The target is pyridoxamine 5'-phosphate oxidase from Actinomycetes.

Target sequence: MREREKFLAEPRIATLAVRREGDAGPFTVPIWYHYEPGGDPWIVTYQKSRKSRLIELAGRFTLMVERVEPTLRHVSVEGPAEREDATWEQLRGIATRYMGEEGGRRFVEENWSSPEGQVLYRLRPERWVGQDVGALPGMRVAR

Starting minibinder sequence: MKIKDFIESIPDEEERSKAYNRVGQFFISGDDDLPKQTLILKSGNKILTIVYDYTEGKLTITITEQ

Co-folded model of the target and the binder:
Amino acid sequence: MREREKFLAEPRIATLAVRREGDAGPFTVPIWYHYEPGGDPWIVTYQKSRKSRLIELAGRFTLMVERVEPTLRHVSVEGPAEREDATWEQLRGIATRYMGEEGGRRFVEENWSSPEGQVLYRLRPERWVGQDVGALPGMRVAR
Amino acid sequence: MKIKDFIESIPDEEERSKAYNRVGQFFISGDDDLPKQTLILKSGNKILTIVYDYTEGKLTITITEQ
């Protein structure tokens, strides 16, 4: 199992990045995601959100995760997006991954009214970027 | 600091449930049409503040005391 996949497999807060229209830089949001090594990462979100519209227009997006302790490390993965109808179980899966069984169950029971308001975007990995930069010169802060 | 640990420190079960809902809404279905998203949770005299600033592209998670 590759180290970049192990790093992504931990429930981290990802930055989702997707191209905007025009001359602006990419749109970014923090987001929770699902990932199991060897598979494709995916998100579930509100169908009419800005991120959903931009993913539909661009046809691809990036997820980037990082940590600063014990060492600086980041992994990003980018590729084509595949749109799917989200299921109750998929939403529960993300919620449970980050909040635990009880917290996830409560979230889904109170927020899931219909699968039609949610959408799933599956990222097919085409490009991985990753680095464990460790303690860079000047990065050690005494505070 | 883990958000989950903060929520589990809230003694009242119904307040914990509401906190989980608000955090999930923030990171799953947050309203990304706003210039900024802010979530504030309380546990006793402690306050957890989560902010994503779309202008700076910055996520901030802090715990303070009243």

Every structure and every effect on binding described here comes from computation, not from experiment.

Step 1 applies Asn21→Ser + Ser29→Phe to the binder's second helix. Asn21 rests on target Glu110 and hydrogen-bonds to Asn111, while Ser29 only grazes Thr45 and Tyr46. Predicted direction of binding: upward. Ser21 hydrogen-bonds to both target Glu110 and Asn111, and Phe29 settles against Thr45, Tyr46, Leu91, Phe107 and Gln118. The ring plausibly fills an underused hydrophobic patch, though either mutation could contribute. This design becomes the template.

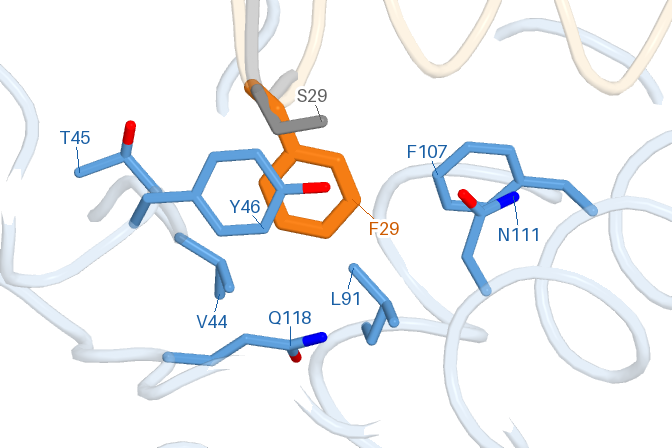
Ser29→Phe near target Thr45, Tyr46, Leu91, Phe107 and Gln118, with the old side chain gray, the new one orange and target residues blue. Throughout, dashed lines are the polar contacts of just the one model drawn; the text counts only contacts that most of the models share.

Step 2 is Val23→Asn, at a helical residue lying against target Trp32. The Asn23 form is predicted to perform far worse than the template. No reliable bound structure emerges, and a polar amide probably makes a poor partner for that indole ring.

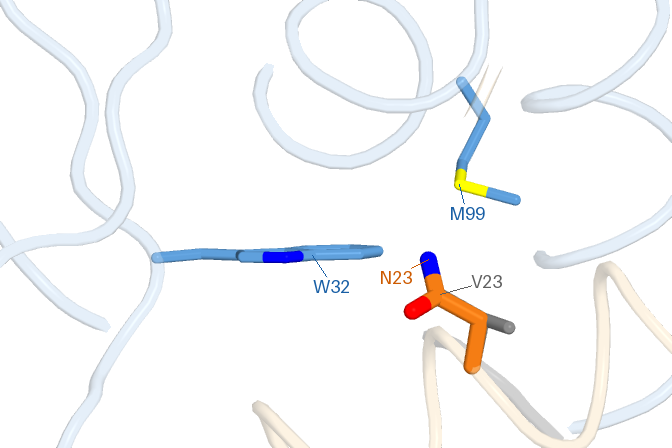
Val23→Asn beside target Trp32 and Met99.

Step 3 combines Ser17→Ala + Phe27→Leu in the same helix. Ser17 touches target Arg106, and binder Phe27 contacts target Ile13, Pro30 and Trp32. Versus the template, this variant is expected to be a much weaker binder. Its placement is uncertain, and the pair alone cannot show which mutation is responsible.

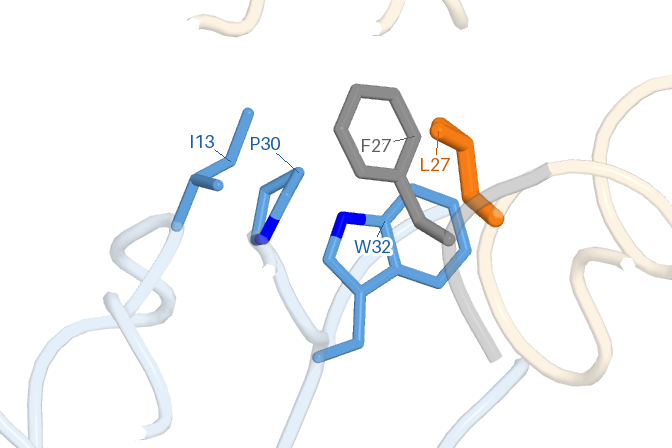
Phe27→Leu with target Ile13, Pro30 and Trp32.

Step 4 takes Phe27→Leu alone, replacing the ring that meets target Ile13, Pro30 and Trp32. Predicted binding moves sharply downward. Again there is no dependable pose, so this mutation suffices to explain step 3. Leucine is hydrophobic, but apparently lacks the size or flat shape needed here.

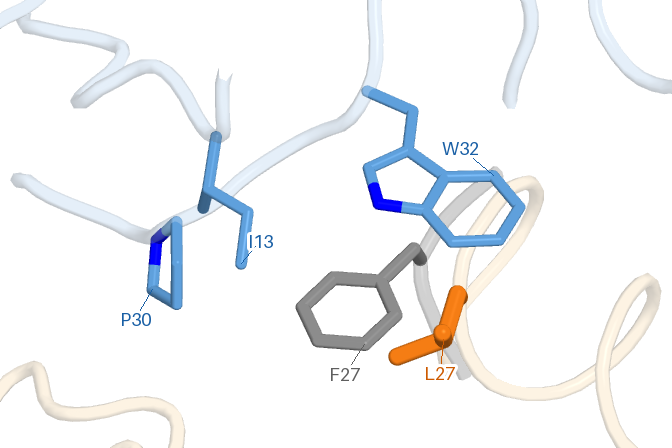
The single mutation Phe27→Leu near target Ile13, Pro30 and Trp32.

Step 5 is Tyr52→Met, on the binder's second strand, where tyrosine hydrogen-bonds to target Thr28 and covers Val29 and Pro30. The Met52 form performs better than the template in the prediction. Methionine keeps only the Pro30 contact, while binder Lys4, Tyr20 and Val23 now reach target Gly100, Arg106 and Met99, respectively. A flexible side chain may let the helices seat better. The template takes on Met52.

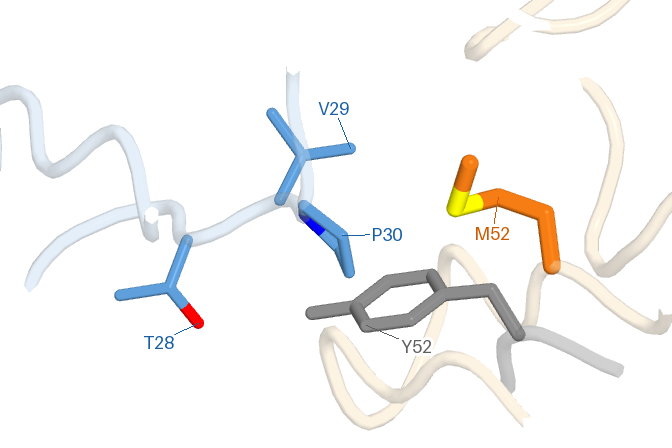
Tyr52→Met alongside target Thr28, Val29 and Pro30.

Step 6 brings Ser17→Asp + Gly24→Met to the second helix. Ser17 brushes target Arg106 and Glu110, and Gly24 lies just within reach of Trp32, Met99 and Phe107. This variant is predicted to be far weaker than the template. No trustworthy complex results. Methionine may not fit where glycine sat, or aspartate may repel target Glu110.

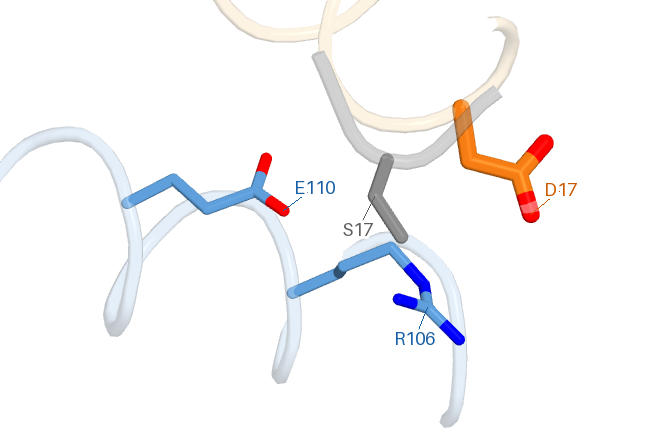
Ser17→Asp near target Arg106 and Glu110.

Step 7 is Phe29→Ser + Lys58→Tyr. Phe29 leans on target Thr45, Tyr46, Leu91 and Gln118, while Lys58, on the third strand, skims Pro30. Computed direction of binding: steeply downward. Ser29 offers only a hydrogen bond to target Gln118, and Tyr58 finds no lasting partner. Lost ring packing is the likely cause, consistent with step 1, but it is not isolated.

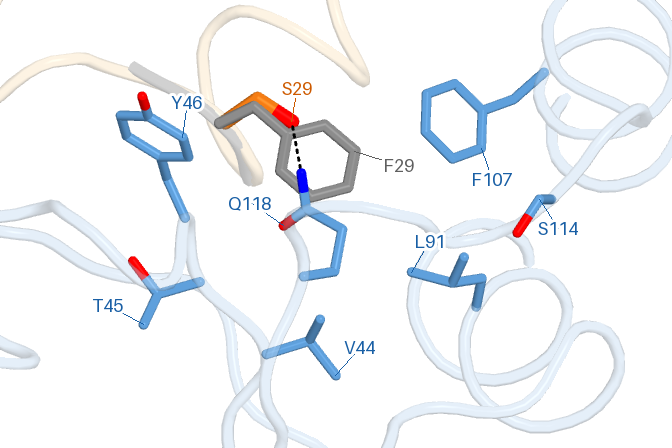
Phe29→Ser among target Thr45, Tyr46, Leu91 and Gln118.

Step 8 pairs Arg16→Ile + Tyr54→His. Helical Arg16 sits near the like charge of target Arg106, and loop residue Tyr54 rests on Val29. The modelled form performs far worse than the template. Ile16 lies against target Arg106 and His54 retains Val29, but binder Lys4, Val23 and Ile28 lose contacts. Removing an apparent repulsion is not enough, and the local contacts leave the large drop unexplained.

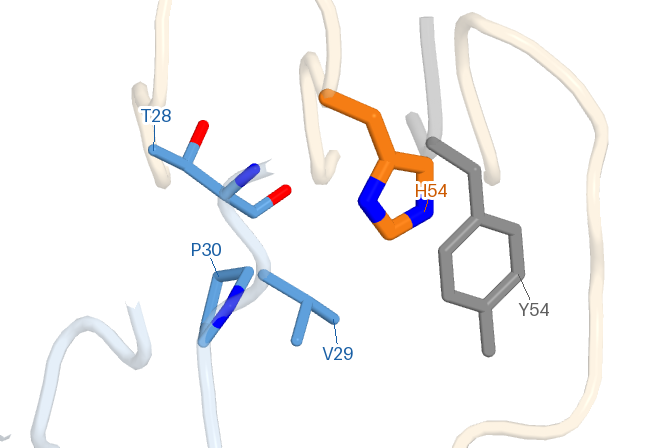
Tyr54→His next to target Thr28, Val29 and Pro30.

Step 9 is Phe27→Asp + Asp33→Lys. Binder Phe27 contacts target Ile13 and Trp32, and loop residue Asp33 forms a salt bridge with Arg53. Versus the template, the variant is predicted to bind much more weakly. It has no convincing pose. Both mutations look costly, one putting charge on a hydrophobic surface and the other facing arginine with lysine.

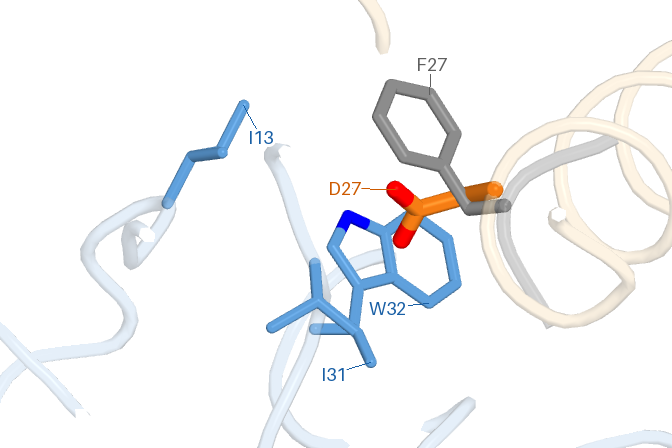
Phe27→Asp, laid onto the earlier design's pose, with target Ile13, Ile31 and Trp32.

Step 10 tries Lys4→Ala + Leu59→Trp. Lys4, in the first helix, lies across target Met99 and Gly100, and Leu59, on the third strand, meets Ile13 and Pro30. Predicted binding heads strongly downward. Ala4 hardly reaches the target, and Trp59 keeps Pro30 but loses Ile13. One side chain may be too short, the other too bulky, or both.

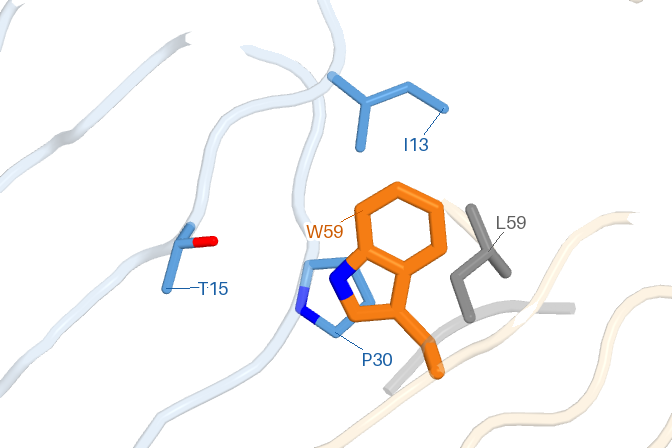
Leu59→Trp near target Ile13, Thr15 and Pro30.

Step 11 is Glu13→Ala + Phe29→Leu, both in the second helix. Glu13 grazes target Arg106, and Phe29 occupies the patch around Tyr46 and Leu91. This form is computed to perform worse than the template. The Ala13 backbone hydrogen-bonds to target Arg106, while Leu29 touches Val44, Thr45, Tyr46, Phe107 and Gln118 but misses Leu91. The milder loss than in step 7 suggests leucine partly substitutes for the ring, although the accompanying mutations differ.

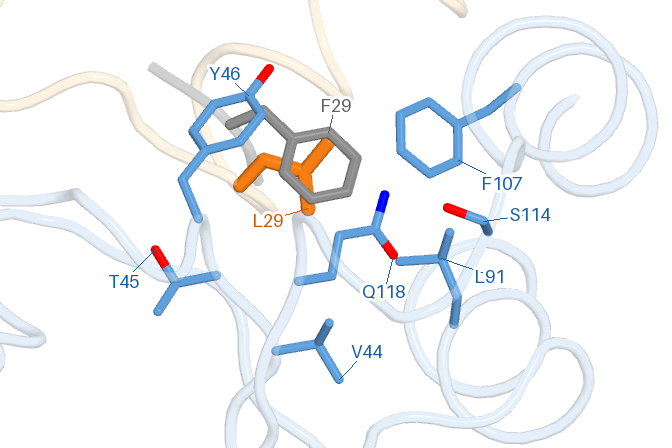
Phe29→Leu among target Val44, Thr45, Tyr46, Leu91, Phe107 and Gln118.

Step 12 joins Arg16→Lys + Met52→His. Arg16 neighbours target Arg106, and Met52 rests on Pro30. The variant is expected to be a weaker binder than the template. Lys16 keeps the like-charge encounter, and His52 touches target Val29 and Pro30. The Lys4 and Val23 contacts gained in step 5 disappear, so a ring at position 52 may again alter the seating, though Lys16 could share the cost.

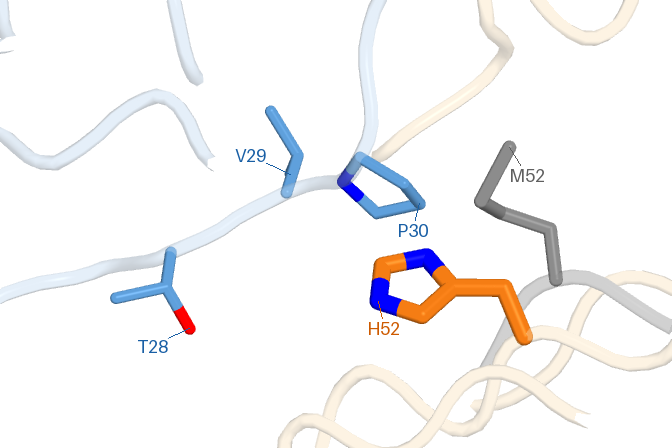
Met52→His beside target Thr28, Val29 and Pro30.

Step 13 is Glu56→Asp, at a loop residue in faint contact with target Thr28. Predicted direction of binding: sharply downward. Asp56 has no persistent partner, and binder Lys4, Val23 and Asp32 lose contacts elsewhere. Such a peripheral change does not readily explain the size of the drop.

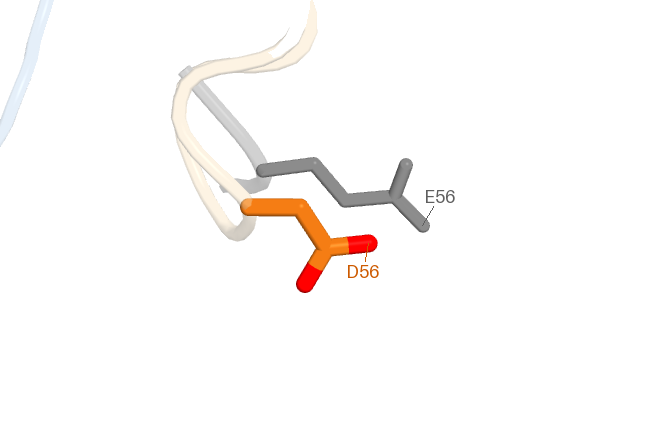
Glu56→Asp, with no target residue close enough to draw.

Step 14 tries Glu56→Met at the same position on the fringe of target Thr28. The Met56 form is predicted to perform on a par with the template, which keeps Glu56. Methionine makes the same glancing contact. Together with step 13, this suggests that length or loop geometry matters more here than charge.

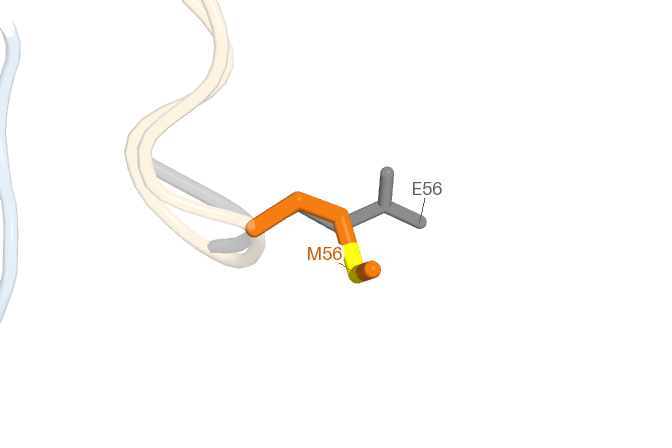
Glu56→Met, with no target residue near enough to show.

Step 15 is Ser17→Phe + Asp32→Asn. Ser17 skirts target Arg106 and Glu110. Loop residue Asp32 touches target Phe27 and Ser49, hydrogen-bonds to the backbone of Arg50 and Lys51, and forms a salt bridge with Lys51. Versus the template, the modelled variant is a far weaker binder. Phe17 gains packing on target Glu102, Gly103 and Arg106, but Asn32 retains only target Phe27. Losing the carboxylate's network probably hurts, although Phe17 may also shift the helix.

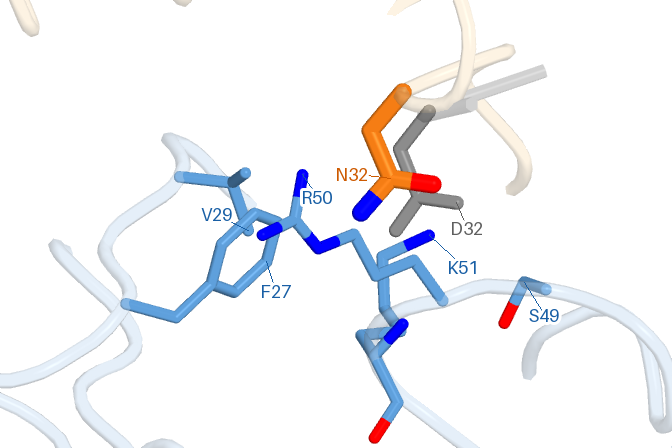
Asp32→Asn near target Phe27, Ser49, Arg50 and Lys51.

Step 16 applies Glu8→Gln + Gln25→Arg. Glu8, in the first helix, has no regular target partner, while Gln25, in the second, hydrogen-bonds to target Asn111. Predicted binding moves upward. Gln8 also stays clear of the target, whereas Arg25 keeps Asn111 and adds a salt bridge to Glu116. Binder Arg16 and Tyr20 now engage target Glu102 as well. Arginine's reach and charge are the likelier explanation, though untested alone. Both mutations enter the template.

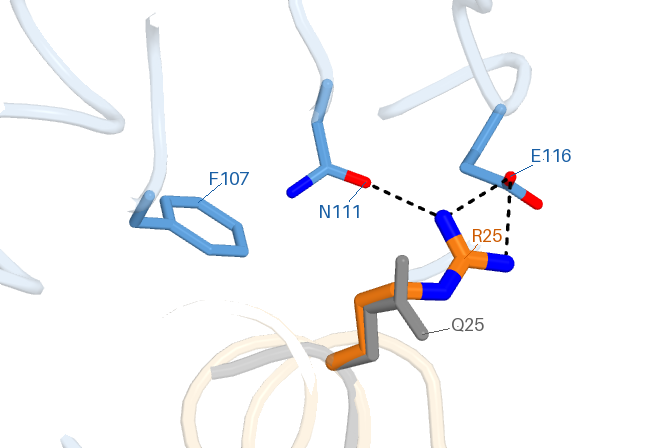
Gln25→Arg with target Phe107, Asn111 and Glu116.

Step 17 is Phe27→Tyr, on the binder ring that contacts target Ile13 and Trp32. The Tyr27 form is predicted to perform far worse than the template. It keeps both contacts and adds a backbone hydrogen bond to target Trp32, but the Arg25 salt bridge and Tyr20 hydrogen bond vanish. The extra hydroxyl may be hard to accommodate, displacing the helix.

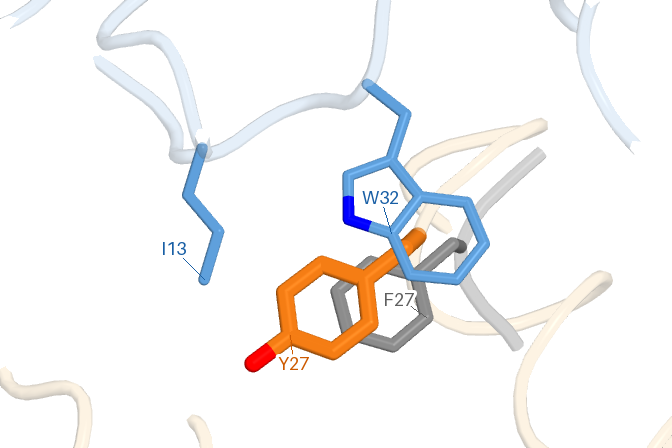
Phe27→Tyr beside target Ile13 and Trp32.

The best design is the template from step 16, carrying Glu8→Gln + Asn21→Ser + Gln25→Arg + Ser29→Phe + Tyr52→Met. Its interface is modelled with confidence, and its predicted binding is far better than that of the start.

Final sequence: MKIKDFIQSIPDEEERSKAYSRVGRFFIFGDDDLPKQTLILKSGNKILTIVMDYTEGKLTITITEQ

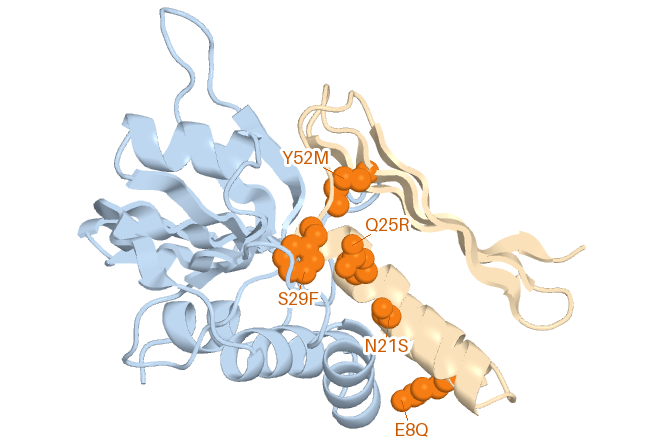
The whole final complex, with the target pale blue, the binder pale orange and side chains that differ from the start as orange spheres.

The predictions favor a binder whose second helix presents a well-fitted hydrophobic face: Val23 and Phe27 against target Trp32, Ile28 against Trp32 and Phe107, and Phe29 against Tyr46 and Leu91. Flexible Met52 is preferred over tyrosine at target Pro30. Around this core, they favor complementary charges, with Asp32 and Asp33 facing target Lys51 and Arg53, and Arg25 and Arg16 facing Glu116 and Glu102. Support for these charges, and for Phe29, comes from paired mutations.

The clearest changes to avoid are asparagine at binder position 23, leucine or tyrosine at 27, and aspartate at 56. More tentatively, the predictions discourage shrinking positions 4 and 29, enlarging 24 and 59, or removing the negative charges at 32 and 33.